# Editing a minibinder against a bacterial SpoVT-AbrB domain-containing protein

Target sequence: MSNIVVTSTGFRKFHAEINEGDNKDRRYDVTVPEELIRELKLTEDDLAKVVHQSFTFLLEREPTSSIMPQFSLDVISRYFPDYMETLRKRI

Starting binder, 92 residues: GPDSPEIERIVELAEELARRRRPTDELRERLVELFAPNEGAWGVVLNASRIAEGRRDPRYRRRLRAALRQVRREQPELLDAALAIAEELVAR

The predicted pose of the binder on its target:
């Protein structure tokens, strides 16, 4: 079971740390772009949850070692076309 | 051309890693390190990993080639580096 910890690091910027038990901890820095906030009708208080759900979504499909260390969340849609629809259902 | 010898060789080496049942974590880690922070090259990492894990969907090969063609256009030196990584890992 993966443990995902998300903390704010600045304006719409977050650090995610993923622990997979006795395996390597992996660290990611992400930005939540204005377009995603607008499309999902988010407030600033919603963003950490969206980051957490985005990593949950990715880990359902990919190992941590496949996830880029830095990216904007909208990039996920380029490689996983169901991302936005899935987020809408979970938020 | 769109399927340069380097691109086809990378595809073949990913398939060879699958045939030899090599662990794929190092391939993923090396490619992530090589292509960070280029978000546009994430397709190389994703699809090379899927092929090396032995996943048989032909779309992964097509997507890997397309991602590598984009790398060739935008950052051709990284194509050579990706090839070298794949060759090293198969040779072990």
């Amino acid at each position: 079971m993966s443990n995902i910890v998300v903390t704010s690091t600045g304006f719409r910027k977050f650090h995610a740390e993923i622990n997979e038990g006795d395996n390597k901890d992996r660290r990611y820095d992400v930005t939540v772009p204005e377009e995603l906030i607008r499309e999902l009708k988010l407030t600033e208080d919603d963003l950490a949850k969206v980051v957490h759900q985005s990593f949950t979504f990715l880990l359902e499909r990919e190992p941590t070692s496949s996830i880029m260390p830095q990216f904007s969340l909208d990039v996920i849609s380029r490689y996983f076309p169901d991302y936005m629809e899935t987020l809408r259902k979970r938020i | 051309g769109p399927d340069s010898p380097e691109i086809e060789r990378i595809v073949e080496l990913a398939e060879e890693l699958a045939r030899r049942r090599r662990p794929t974590d190092e391939l993923r880690e090396r490619l992530v390190e090589l292509f960070a922070p280029n978000e546009g090259a994430w397709g190389v990492v994703l699809n090379a990993s899927r092929i090396a894990e032995g996943r048989r969907d032909p779309r992964y090969r097509r997507r890997l080639r397309a991602a590598l063609r984009q790398v060739r256009r935008e950052q051709p030196e990284l194509l050579d580096a990706a090839l070298a990584i794949a060759e090293e890992l198969v040779a072990r």

The target site combines nonpolar side chains (Leu58, Ile67, Met68, Pro69, Val75, Phe80) with Tyr79, Ser65, Ser66 and charged residues including Lys24, Arg26 and Glu62. The binder meets it with helices 2 and 3.

All structures and outcomes here are computed, so real binding may differ. Each variant is built on, and compared with, the best design so far, called the template.

## D25N and G40A

The predicted verdict on this variant is an impaired binder. Binder Asn25 hydrogen-bonds to target Ser65, which Asp25 only grazed, and Ala40 keeps glycine's backbone hydrogen bond to target Tyr79. These contacts do not explain the decline, and both edits are dropped.

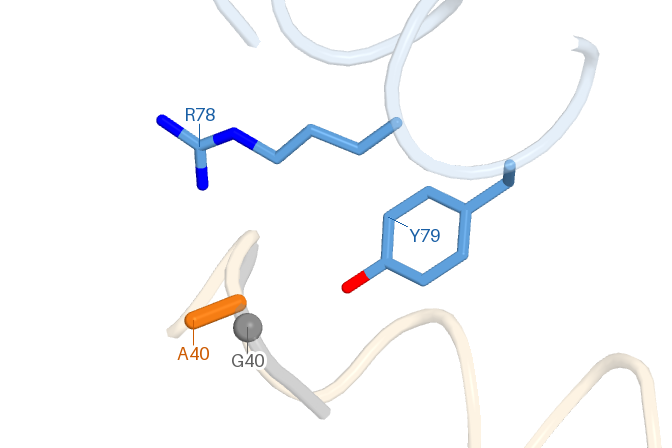
G40A near target Arg78 and Tyr79, with the old side chain gray, the new one orange and target residues blue. Each close-up shows one of several predicted models, with close polar atoms joined by dashes; only those that persist from model to model count as bonds in the text.

## E39N and L46N

Relative to the template, these edits greatly weaken the predicted association, leaving no reliable pose. Binder Glu39 lay against target Phe71 and Val75 and hydrogen-bonded to the Ser72 backbone, while Leu46 rested on target Glu62, Tyr79 and Phe80. Asparagine probably offers too little reach at 39, too little nonpolar surface at 46, or both.

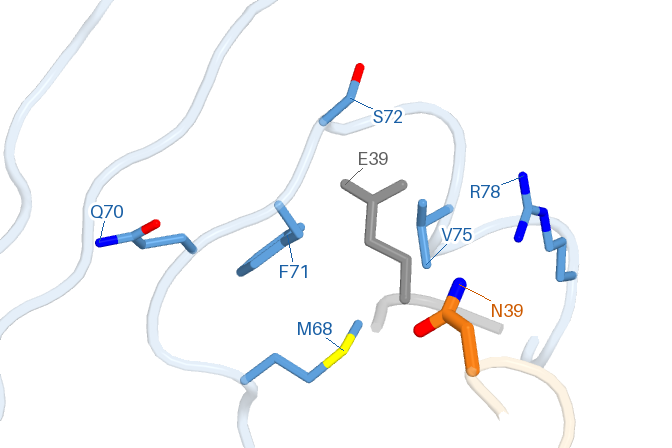
E39N with target Phe71, Ser72 and Val75.

## D25S and G43Y

Under these edits, the modelled interface becomes much weaker and cannot be placed with confidence. Binder Asp25 and Gly43 only brushed target Ser65 and Tyr79, respectively. A large ring may not fit where glycine sat, though the serine could also contribute.

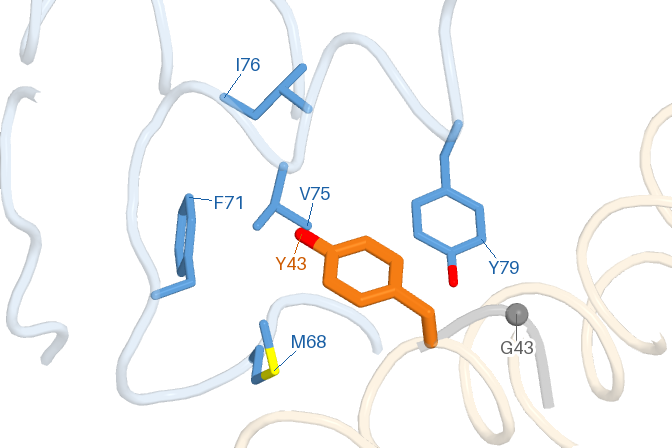
G43Y with target Met68, Val75 and Tyr79.

## A14L and G40E

This pair earns a predicted verdict of improved binding. Binder Glu40, on helix 3, retains the backbone bond to target Tyr79 and adds a salt bridge to target Arg78. Position 14, on helix 1, has no lasting target contact before or after. Elsewhere, binder Asp25 gains a hydrogen bond to target Ser65, and Glu29 loses its bridge to target Arg26.

The new charge pair is a plausible cause, but it is not tested alone. Both edits enter the template.

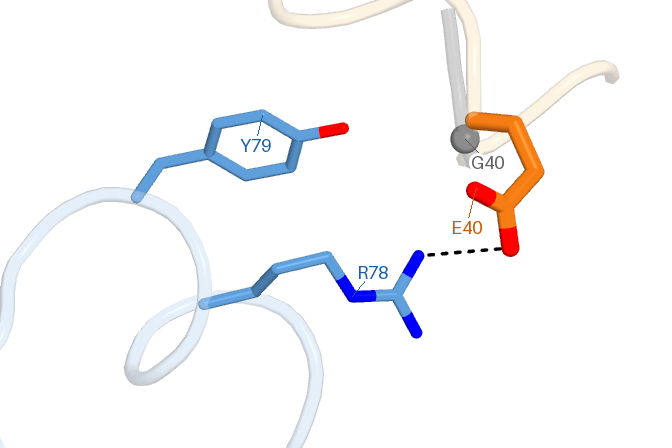
G40E beside target Arg78 and Tyr79.

## D25T and V45S

Compared with the new template, predicted association falls sharply, and no dependable pose emerges. Binder Asp25 was bonded to target Ser65, and Val45 sat against target Ser66. Threonine removes a charged hydrogen-bond acceptor and serine removes nonpolar bulk; either loss could matter.

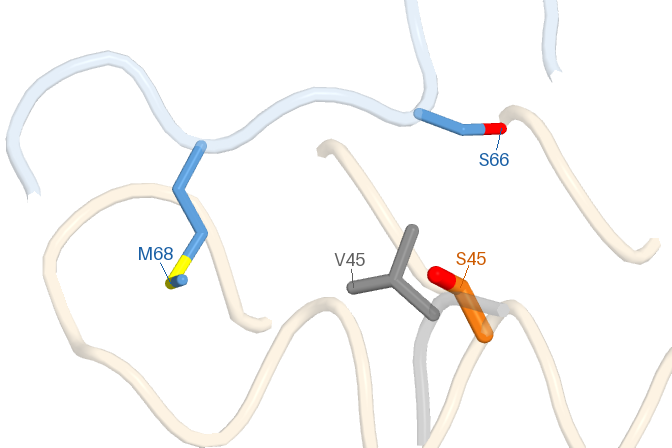
V45S near target Ser66 and Met68.

## R28W and E29L

With these edits, the interface is expected to be far weaker, its geometry uncertain. Binder Arg28 stretched across target Pro63, Ser65 and Ser66, hydrogen-bonding to Ser65, while Glu29 paired with target Lys24. Hydrophobic replacements probably suit this polar edge poorly.

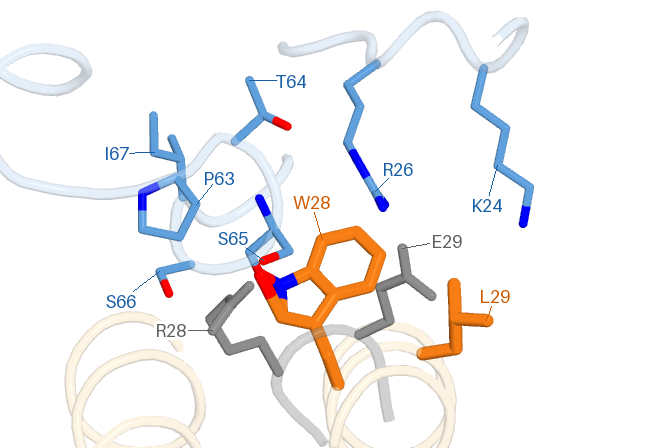
R28W and E29L with target Lys24, Arg26, Pro63, Ser65 and Ser66.

## F35R and E53Y

The computed verdict is a badly impaired binder without a trustworthy pose. Binder Phe35 had only slight contact with target Met68, as did Glu53 with target Pro63, so lost contacts explain little. Phenylalanine may support the binder's own fold in a way arginine cannot.

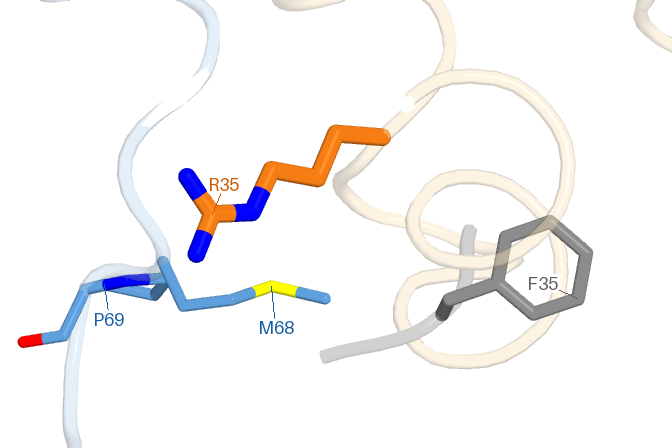
F35R, laid onto the earlier design's pose, near target Met68 and Pro69.

## P37Q and R50T

Against the template, these edits markedly weaken the modelled association. Binder loop position 37 skims target Gln70 before and after. Binder Arg50, however, formed a salt bridge with target Glu62, whereas short, neutral Thr50 makes no steady contact. That loss is the likeliest cause, although the bond from binder Asp25 to target Ser65 also disappears.

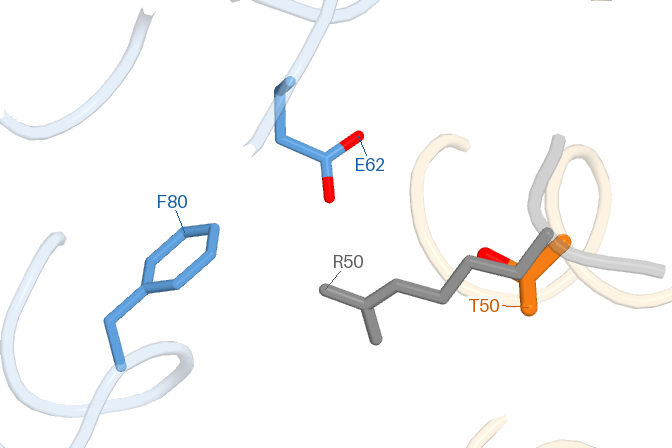
R50T with target Glu62 and Phe80.

## E12R and E53D

Under this pair, the predicted interface becomes stronger. Binder position 12 has no persistent target contact with either side chain, and the shorter Asp53 gives up glutamate's faint touch on target Pro63. The contacts leave the gain unexplained; an effect within the binder is possible. Both edits are carried forward.

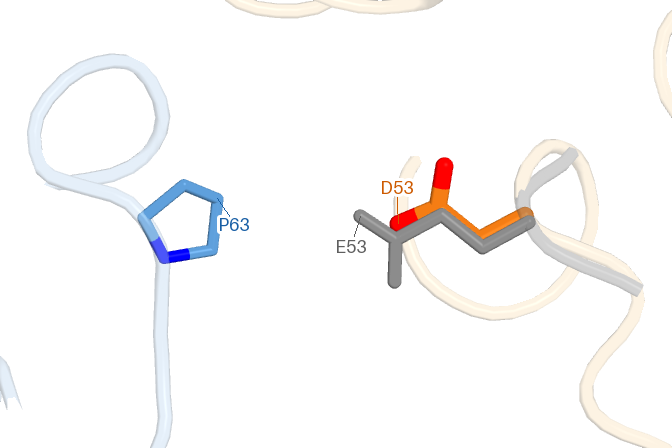
E53D near target Pro63.

## V32A and R50K

Here the predicted verdict is severe impairment, with no convincing pose. Binder Val32 nestled against target Ser66, Met68 and Pro69, and alanine would fill less of that space. Lysine keeps the charge of binder Arg50 but has less reach and fewer hydrogen-bond donors for target Glu62. Either edit could be responsible.

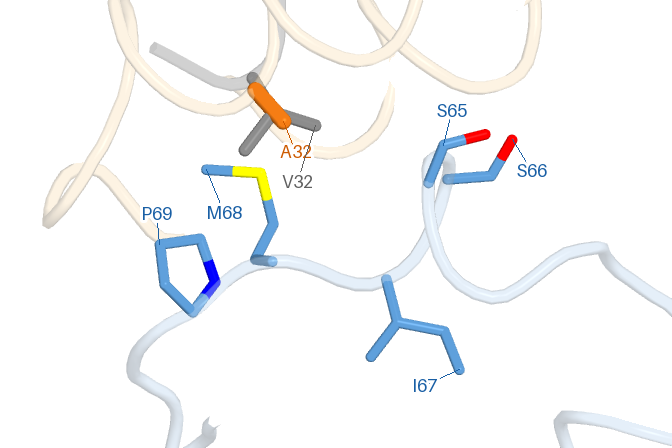
V32A with target Ser66, Met68 and Pro69.

## F35Y and E39R

Relative to the template, computed association is much weaker, and the pose is unresolved. Tyrosine adds a hydroxyl to the binder ring beside target Met68. Arginine reverses the charge of binder Glu39, probably forfeiting its hydrogen bond to the target Ser72 backbone and possibly repelling target Arg78.

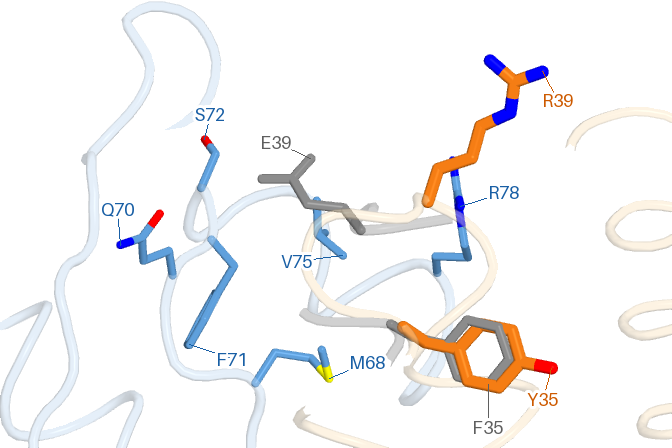
E39R and F35Y with target Met68, Phe71, Ser72, Val75 and Arg78.

## A36Y and L46Q

These edits are expected to make the interface far weaker, and the model settles on no clear arrangement. Binder Ala36 fitted against target Pro69, where tyrosine may be too large. Glutamine at binder position 46 puts a polar amide against target Tyr79 and Phe80, a likely mismatch.

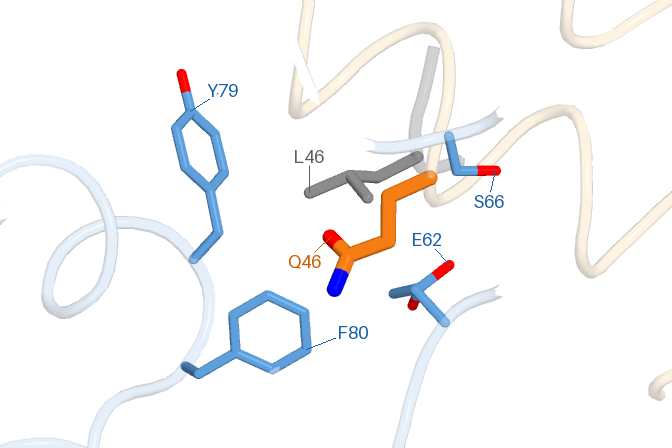
L46Q with target Glu62, Tyr79 and Phe80.

## A41Y and R63E

The modelled verdict is an improved binder. Binder Ala41 grazed target Met68 and Tyr79, and Tyr41 grazes only the latter. Binder position 63, on helix 4, has no steady target contact in either form.

Elsewhere, binder loop residue Arg55 gains a salt bridge to target Glu62 and a hydrogen bond to the target Arg61 backbone, while binder Glu39 loses its bond to target Ser72. The benefit may therefore be indirect. Both edits join the template.

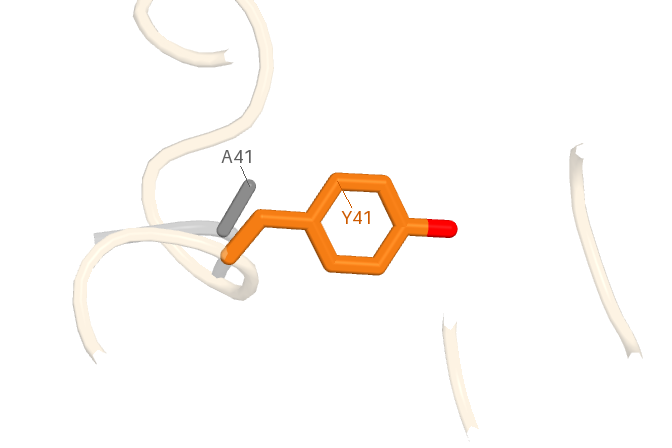
A41Y, with no target residue close enough to be drawn.

## G43T and V45T

Set against this template, the pair weakens the predicted association. Binder Thr43 now presses on target Tyr79, and Thr45 keeps valine's contact with target Ser66. The contacts show no obvious defect, though trading a valine methyl for a hydroxyl may carry a burial cost.

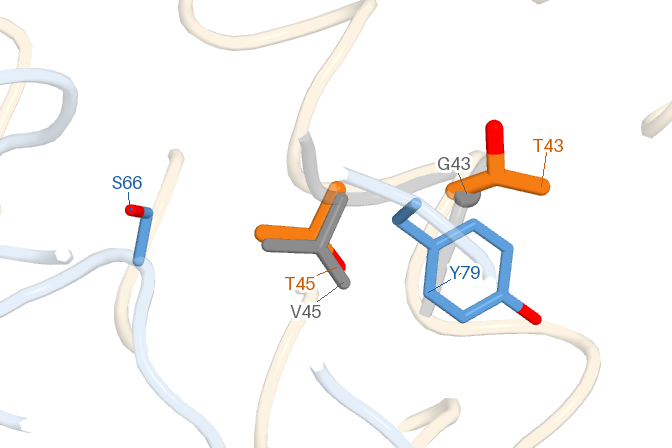
V45T and G43T with target Ser66 and Tyr79.

## L46S and R55Y

Under these edits, the computed interface becomes much weaker, with no credible pose. Serine cannot match binder Leu46's coverage of target Tyr79 and Phe80, and tyrosine cannot reproduce binder Arg55's salt bridge to target Glu62. Every polar replacement tried at 46 fares badly, though always alongside another edit.

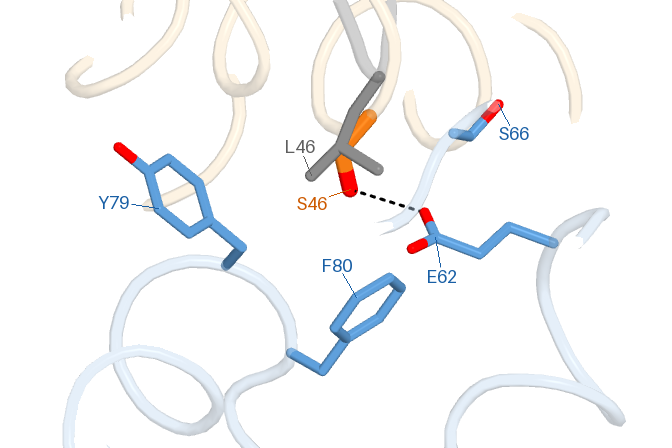
L46S with target Glu62, Tyr79 and Phe80.

## G1M and G43P

The predicted verdict is a roughly equivalent binder. The binder's first residue still makes no steady contact. Pro43 rests on target Tyr79, but binder Glu40 and Leu46 lose their contacts with that residue, and binder Asp25 approaches the like-charged target Asp22. Gains and losses may cancel, and the template stays unchanged.

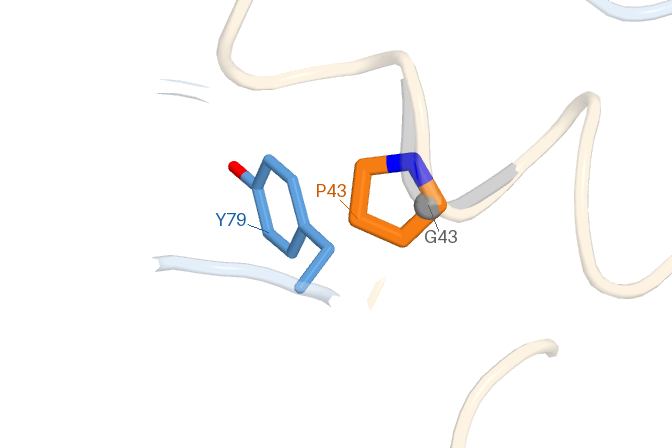
G43P beside target Tyr79.

## The resulting design

The best design carries E12R, A14L, G40E, A41Y, E53D and R63E. It is predicted to bind far better than the starting binder, with a confidently modelled interface.

Final sequence: GPDSPEIERIVRLLEELARRRRPTDELRERLVELFAPNEEYWGVVLNASRIADGRRDPRYRRELRAALRQVRREQPELLDAALAIAEELVAR

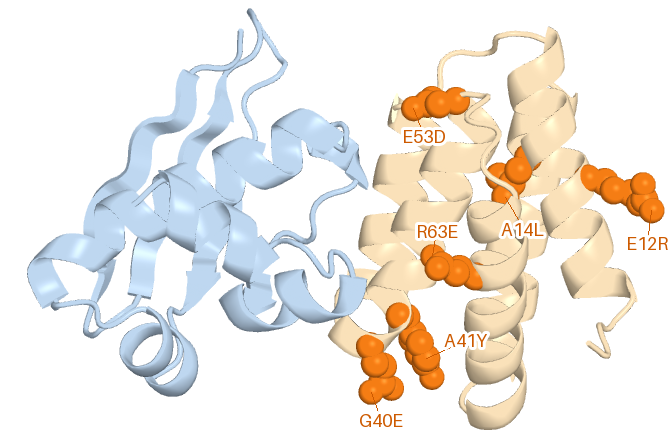
The final complex, with the target pale blue, the binder pale orange and changed side chains as orange spheres.

## What this target wants

The predictions favor a nonpolar center. Binder Trp42, never edited, contacts target Leu58, Ile67, Met68, Val75 and Tyr79 and hydrogen-bonds to the Ser66 backbone. Around it, the binder does best with leucine at 46, valine at 32 and 45, and a small alanine at 36.

At the rim, the models favor binder Arg50 and Arg55 facing target Glu62, Arg28 and Asp25 bonding to target Ser65, and acidic residues at 25 and 29 near target Lys24 and Arg26. Binder Glu39 and Glu40 hold target Tyr79 through their backbones. Glu40's bridge to target Arg78 is absent from the final model, so its importance is uncertain.

The predictions argue against polar residues at binder positions 45 and 46, large rings at 36 and 43, hydrophobic replacements at 28 and 29, and replacing Phe35, Glu39 or Arg50. Because every edit is tested in a pair, these preferences remain inferences.